# Side-chain substitutions in a nanobody designed against Rv0494

The target is the GntR-type helix-turn-helix domain of Rv0494, a transcriptional regulator from Mycobacterium tuberculosis. The site spans neighbouring helices and adjoining loops, where hydrophobic side chains lie between charged ones.

Target sequence: QRVDERIATTIADAILDGVFPPGSTLPPERDLAERLGVNRTSLRQGLARLQQMGLIEVRHGSGSVVRDP

Starting nanobody (VHH) sequence: EVQLVESGGGLVQPGGSLRLSCAASGFTFSNYLMSWVRQAPGKGLEWIGRINLDDSPNYNPSLKSLVTISRDNSKNTLYLQMNSLRAEDTATYYCAKLSSYLPLLTGKYYMDYWGQGTTVTVSS

All structures and changes in binding described here come from computation, not experiment. Residues are numbered sequentially along each chain rather than by an antibody scheme.

In the starting model, the binder's CDR2 lies against target Val3, Arg6, Ile7 and Leu36 to Val38, with CDR1 also reaching Arg6. CDR3 covers target Ile11, Ala14, Val19 and Phe20, extending to Asp17 and Arg35. Each variant is compared with its parent, the best design so far, and its substitutions are carried forward only if it ranks higher.

## The rim and core of the interface

Variant 1 carries Ser30Glu/Gly107Gln/Tyr109Glu. In the parent, binder Ser30 rests on target Arg6, Gly107 grazes target Arg35, and Tyr109 hydrogen-bonds to that arginine's backbone. The ranking is essentially unchanged. Glu30 stays against Arg6 and bonds to the backbone of target Gln1, Gln107 remains marginal, and Glu109 disengages. Binder Leu33 and Arg50 pick up target Leu36 and Glu34, respectively, so gains may offset the loss.

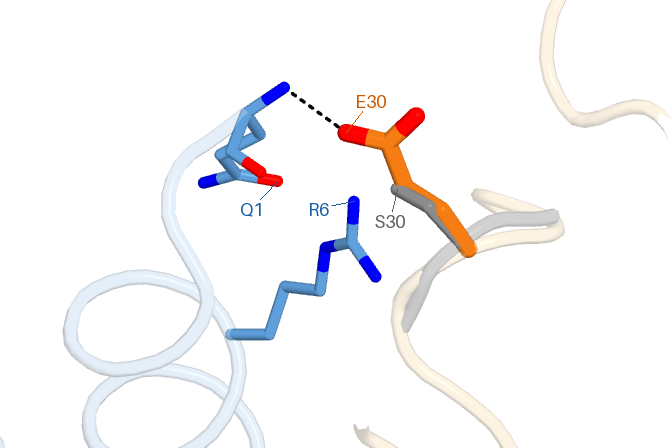
Ser30Glu beside target Gln1 and Arg6, with the old side chain in gray, the new one in orange and target residues in blue. In every panel, a dashed line is a polar contact in that particular model; the text follows the consensus of the predictions, so the two can differ.

Variant 2 combines Leu53Glu/Asp54Leu/Leu105Phe. Binder Leu53 sits among target Arg6, Ile7, Leu36 and Val38, Asp54 meets Val3 and Val38, and Leu105 covers Val19 and Phe20. The predicted loss is large, and no reliable complex emerges. Placing a charge in the largely hydrophobic setting of position 53 could be costly, but the effects are not separated here.

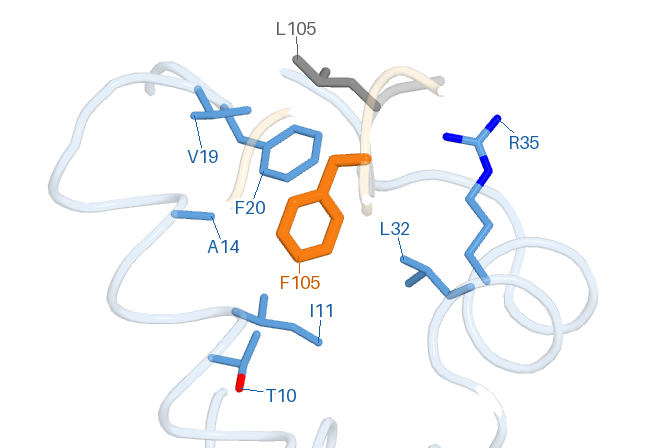
Leu105Phe with target residues including Ile11, Val19 and Phe20.

Variant 3 isolates Asp54Leu, at the CDR2 position facing target Val3 and Val38. It ranks far lower, and the binder's placement is uncertain. This substitution could therefore account for the preceding result by itself. Despite the hydrophobic neighbours, leucine may be too bulky or may unsettle the loop.

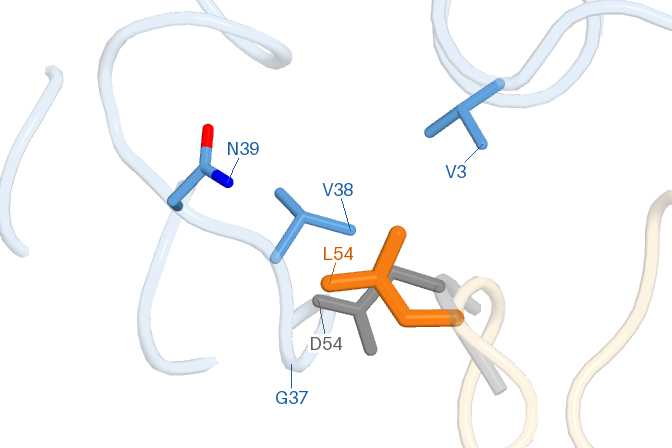
Asp54Leu with target Val3, Gly37, Val38 and Asn39.

Variant 4 introduces Asn58Thr/Leu98Ile/Leu102Tyr at binder positions that lack persistent target contacts. The result is a predicted gain, and this variant becomes the parent. The new side chains also stay clear of the target, while binder Leu53 loses touch with target Val38. The contacts do not explain the gain, and no single substitution can be credited.

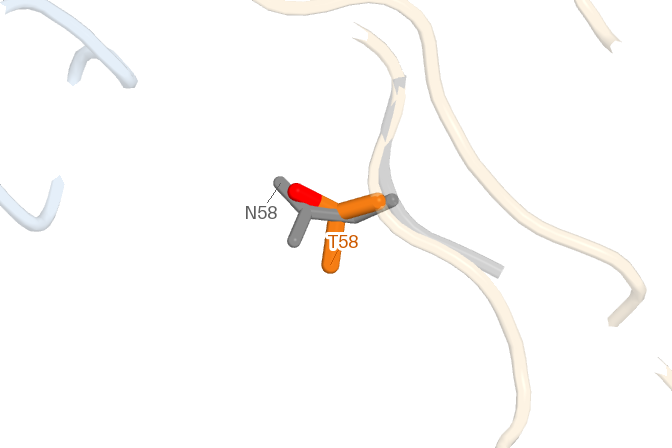
Asn58Thr, with no target residue near enough to draw.

Variant 5 makes Ser99Asn in CDR3, where serine has no lasting contact with the target. It ranks level with the parent. Asparagine is equally disengaged, which probably explains the lack of effect.

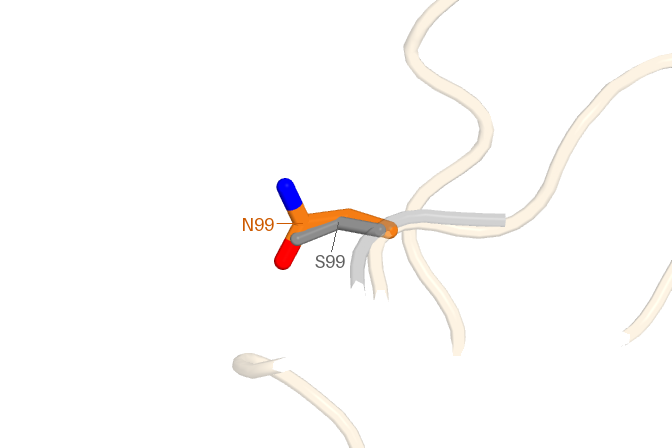
Ser99Asn, with no target residue within drawing range.

Variant 6 carries Asn52Leu/Leu104Met/Leu105Ile. Binder Asn52 lies on target Gly37, and Leu105 on Val19 and Phe20. Binder Leu104 nestles against target Ile11, Phe20 and Leu36, its backbone bonding to Arg35. The combination is expected to hurt binding severely. No dependable pose is obtained, possibly because these close contacts require particular shapes as well as hydrophobicity.

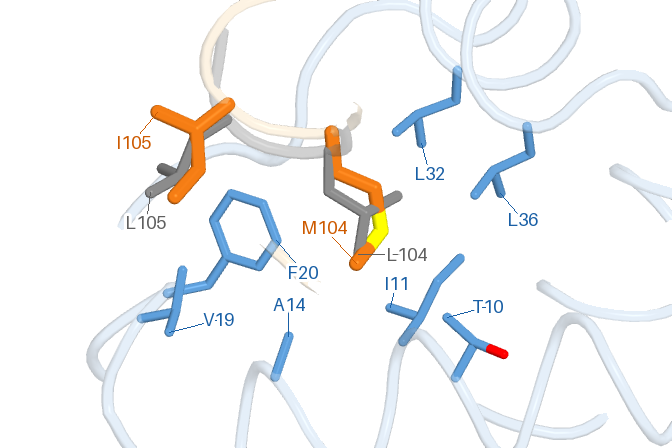
Leu104Met/Leu105Ile with target residues including Ile11, Val19, Phe20 and Leu36.

## The loops flanking target Arg6 and Arg35

Variant 7 places Asn31Thr in CDR1, where asparagine only brushes target Gln1, Arg6, Thr9 and Thr10. Predicted binding is about the same. Thr31 settles against Arg6 and Thr9 and bonds through its backbone to Thr10. CDR3 meanwhile loses some packing on target Phe20 and Arg35, which may cancel any benefit.

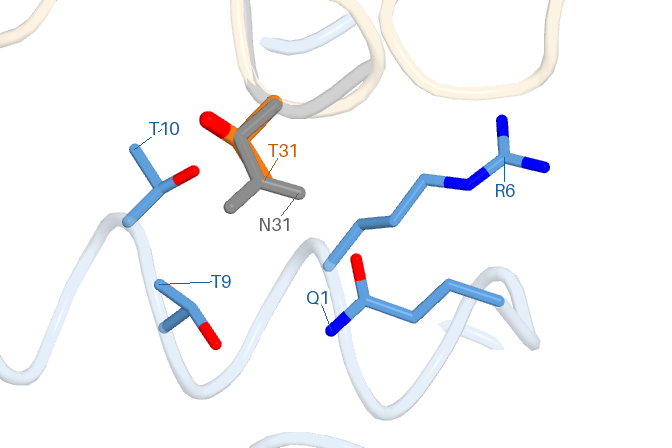
Asn31Thr with target Gln1, Arg6, Thr9 and Thr10.

In variant 8, Gly107Pro replaces a CDR3 glycine that skims target Arg35. This design ranks lower. Proline contacts Arg35 more fully, but binder Tyr101 loses its packing against target Ala14 and Asp17 and its hydrogen bond to Asp17. The constrained backbone plausibly pulls another part of the loop out of place.

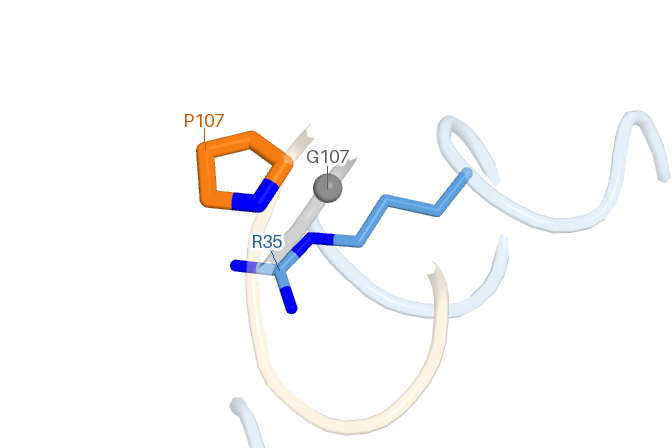
Gly107Pro with target Arg35.

Variant 9, Leu105Met, alters the side chain covering target Val19 and Phe20. A loss is predicted. Methionine retains only Val19, and binder Tyr109 no longer rests on target Arg35, although Leu53 regains target Val38. Branched leucine appears to fit this patch better than a flexible, unbranched chain.

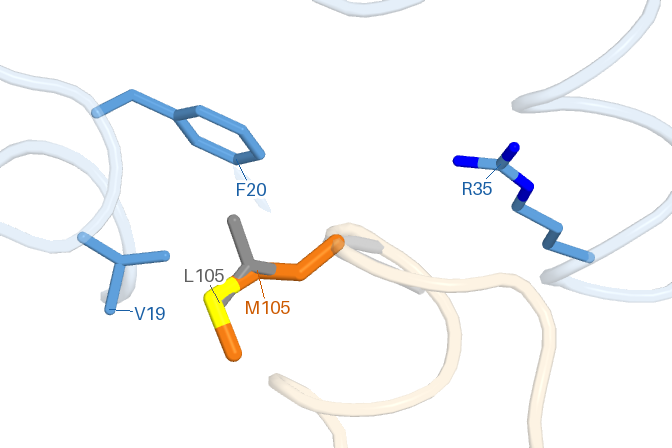
Leu105Met with target Val19, Phe20 and Arg35.

Variant 10 combines Asn52Thr/Leu53Met/Tyr109Gln. Binder Asn52 touches target Gly37, and Tyr109 engages Arg35. Binder Leu53 contacts target Arg6, Ile7 and Leu36, its backbone bonding to Arg6 and Leu36. The variant ranks far below the parent and has no well-defined binding mode. Disruption of the close CDR2 fit is a possible cause, though the substitutions cannot be judged individually.

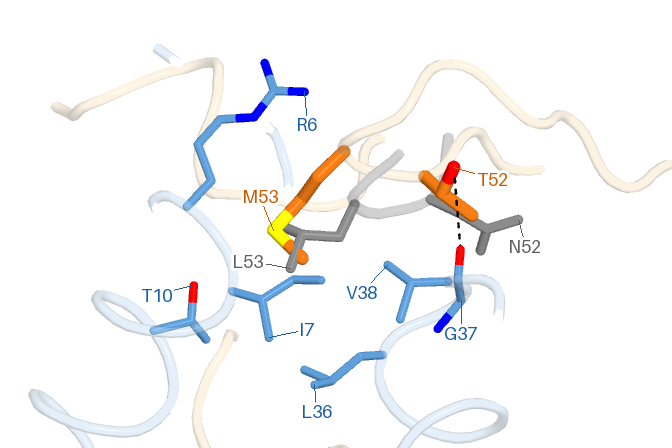
Asn52Thr/Leu53Met with target residues including Arg6, Ile7, Leu36 and Gly37.

Variant 11, Tyr109Pro, replaces the tyrosine that lies against target Arg35 and bonds to its backbone. The substitution is expected to hurt. Pro109 makes no stable contact, and binder Leu104 loses target Ile11, Phe20 and its bond to Arg35, despite new contacts elsewhere. Because glutamate is tolerated at position 109 in variant 1, loop distortion seems a likelier cause than removal of the aromatic ring alone.

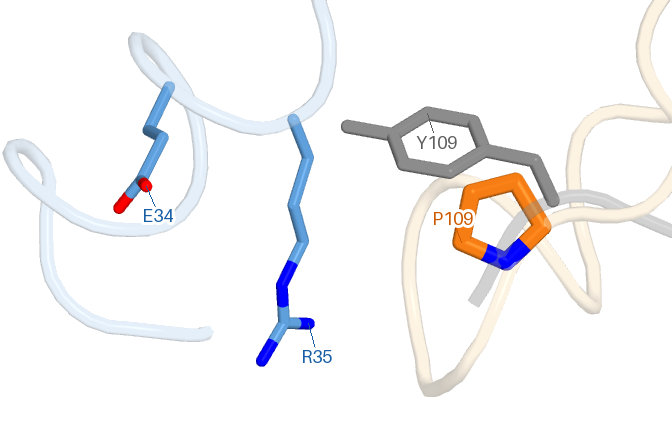
Tyr109Pro with target Glu34 and Arg35.

## Contacts along target Glu34 to Asn39

Variant 12 introduces Asp54His opposite target Val3 and Val38. A large predicted loss follows, and the binder cannot be placed reliably. Histidine is polar yet fares like leucine, suggesting a problem of size or loop geometry.

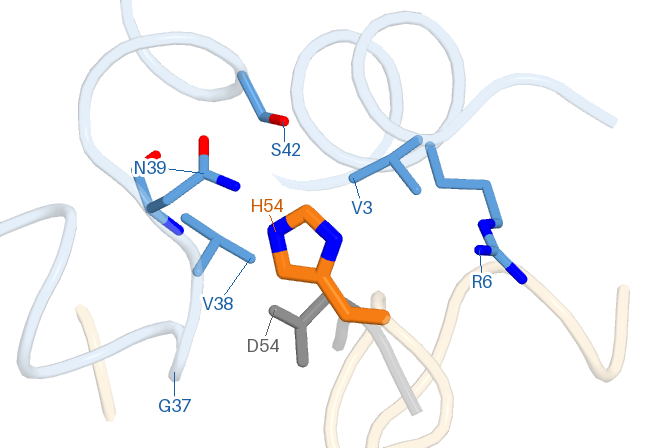
Asp54His with target residues including Val3, Val38 and Asn39.

In variant 13, Pro103Asn replaces a CDR3 proline in glancing contact with target Arg35. It ranks far higher and becomes the parent. Asn103 lies against Arg35 and bonds to its backbone, while binder Tyr109 gives up its packing there. Binder Tyr101 adds a bond to the backbone of target Asp13. Removing proline may let the loop settle more closely onto the target.

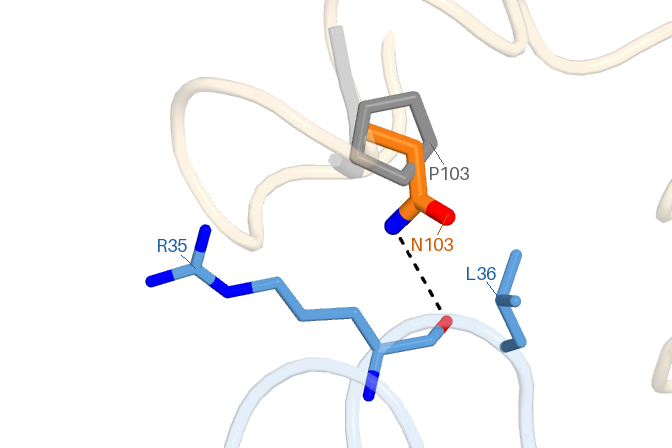
Pro103Asn with target Arg35 and Leu36.

Variant 14 applies Ser99Asn to the new parent, in which serine still stands apart from the target. The prediction is neutral. Asn99 forms no regular contact. Binder Arg50 gains bonds to the backbone of target Glu34 and Arg35, while Asn31 loses one to target Thr10, perhaps an even exchange.

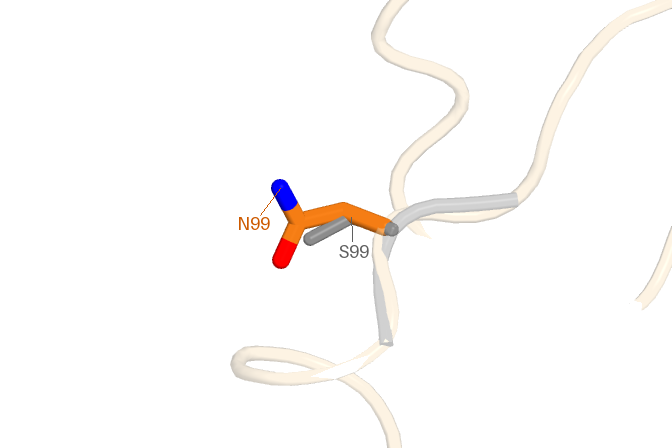
Ser99Asn, with no target residue close enough to appear.

Variant 15, Asn103Leu, replaces the asparagine that both touches and hydrogen-bonds to target Arg35. It is expected to help binding and is carried forward. Leu103 keeps the packing without the bond, and binder Arg50 bonds to the backbone of target Glu34 and Arg35. The asparagine's bond thus appears dispensable, and leucine may better match the aliphatic stem of the target arginine.

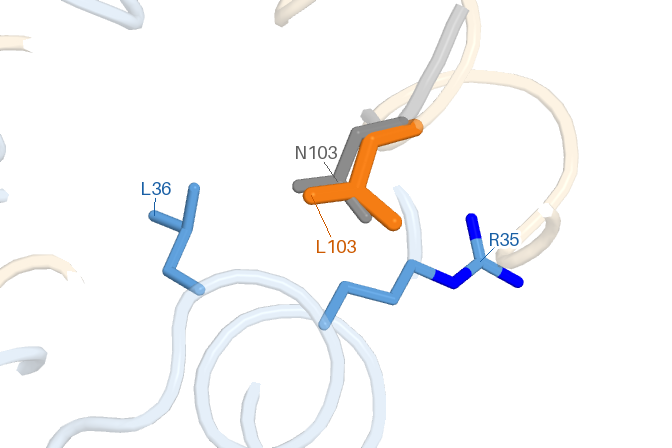
Asn103Leu with target Arg35 and Leu36.

Variant 16 carries Asn31Glu/Asp54Trp/Leu104Ile. The backbone of binder Asn31 bonds to target Thr10, Asp54 meets Val3 and Val38, and Leu104 engages Ile11, Phe20, Arg35 and Leu36. The ranking falls steeply, and the modelled pose is unreliable. Tryptophan is a reasonable suspect given the earlier results at position 54, but the other substitutions may contribute.

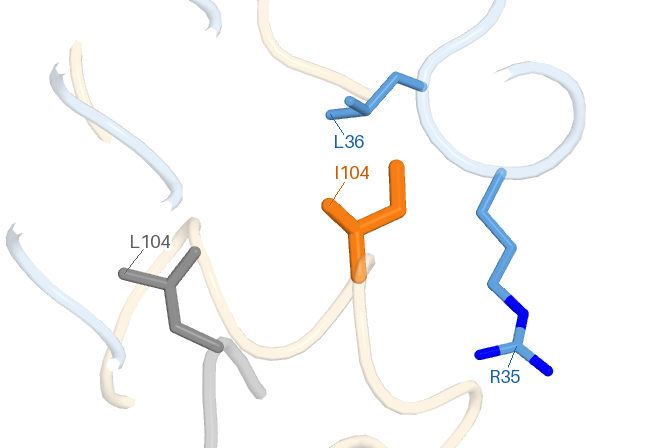
Leu104Ile with target Arg35 and Leu36, the old binder superposed on the new pose.

Variant 17 makes Asp54Phe, again beside target Val3 and Val38. The predicted loss is large. Phenylalanine keeps both contacts and reaches target Asn39 and Ser42, but binder Arg50 loses its bonds to the target backbone and Leu53 no longer packs against target Arg6. The ring seems to gain its contacts by displacing the rest of CDR2.

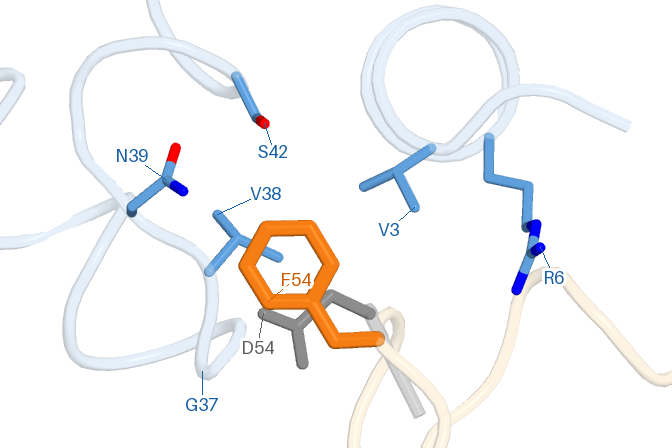
Asp54Phe with target residues including Val3, Val38, Asn39 and Ser42.

Variant 18 combines Asp54Gly/Ser99Asn/Leu103Val. Binder Asp54 rests on target Val3 and Val38, Ser99 is unengaged, and Leu103 lies on target Arg35. It ranks about equal to the parent, which is retained. Gly54 forms a backbone-to-backbone bond with target Gly37, Val103 keeps the Arg35 contact, and Asn99 stays clear. Binder Tyr109 re-engages Arg35 as Arg50 loses its bonds. Within this combination, position 54 apparently needs no negative charge, consistent with a preference for small residues suited to turns.

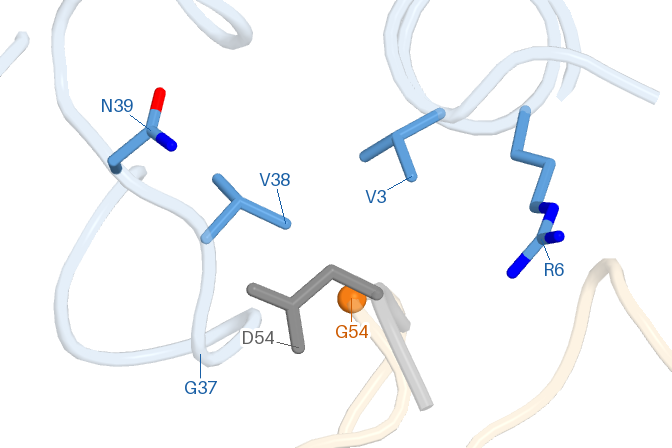
Asp54Gly with target residues including Val3, Gly37 and Val38.

## The interface as a whole

The best design overall is variant 15, which ranks far above the start and differs from it by Asn58Thr/Leu98Ile/Leu102Tyr/Pro103Leu.

Final sequence: EVQLVESGGGLVQPGGSLRLSCAASGFTFSNYLMSWVRQAPGKGLEWIGRINLDDSPTYNPSLKSLVTISRDNSKNTLYLQMNSLRAEDTATYYCAKISSYYLLLTGKYYMDYWGQGTTVTVSS

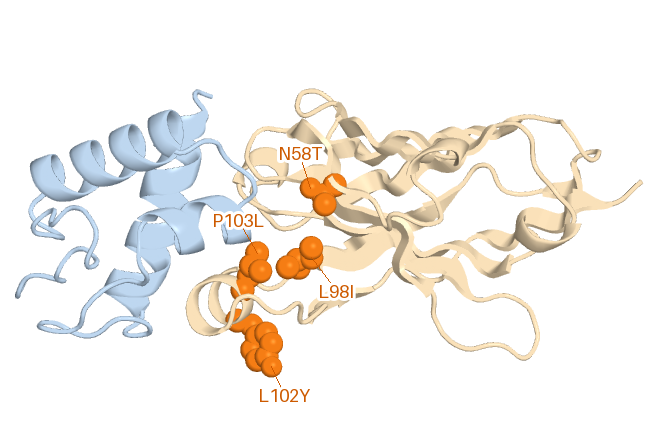
The final complex, with the target in pale blue, the binder in pale orange and side chains that differ from the start as orange spheres.

The predictions favor a binder that covers the hydrophobic surface with leucines: Leu53 against target Ile7 and Leu36, Leu104 against Ile11, Phe20 and Leu36, and Leu105 against Val19 and Phe20. Of these, only Leu105 is tested alone. Polar contacts surround them, with binder Tyr101 bonding to target Asp13 and Asp17, Asp55 forming a salt bridge with target Arg6, and Arg50 holding the target backbone at Glu34 and Arg35.

At binder position 103, the models prefer a non-proline residue that lies against target Arg35, with leucine ranking above asparagine. Position 54 is best kept small, as aspartate or possibly glycine. The predictions disfavor leucine or rings at 54, methionine at 105, and proline at 103, 107 or 109, where even an added local contact can come at the expense of the rest of the loop.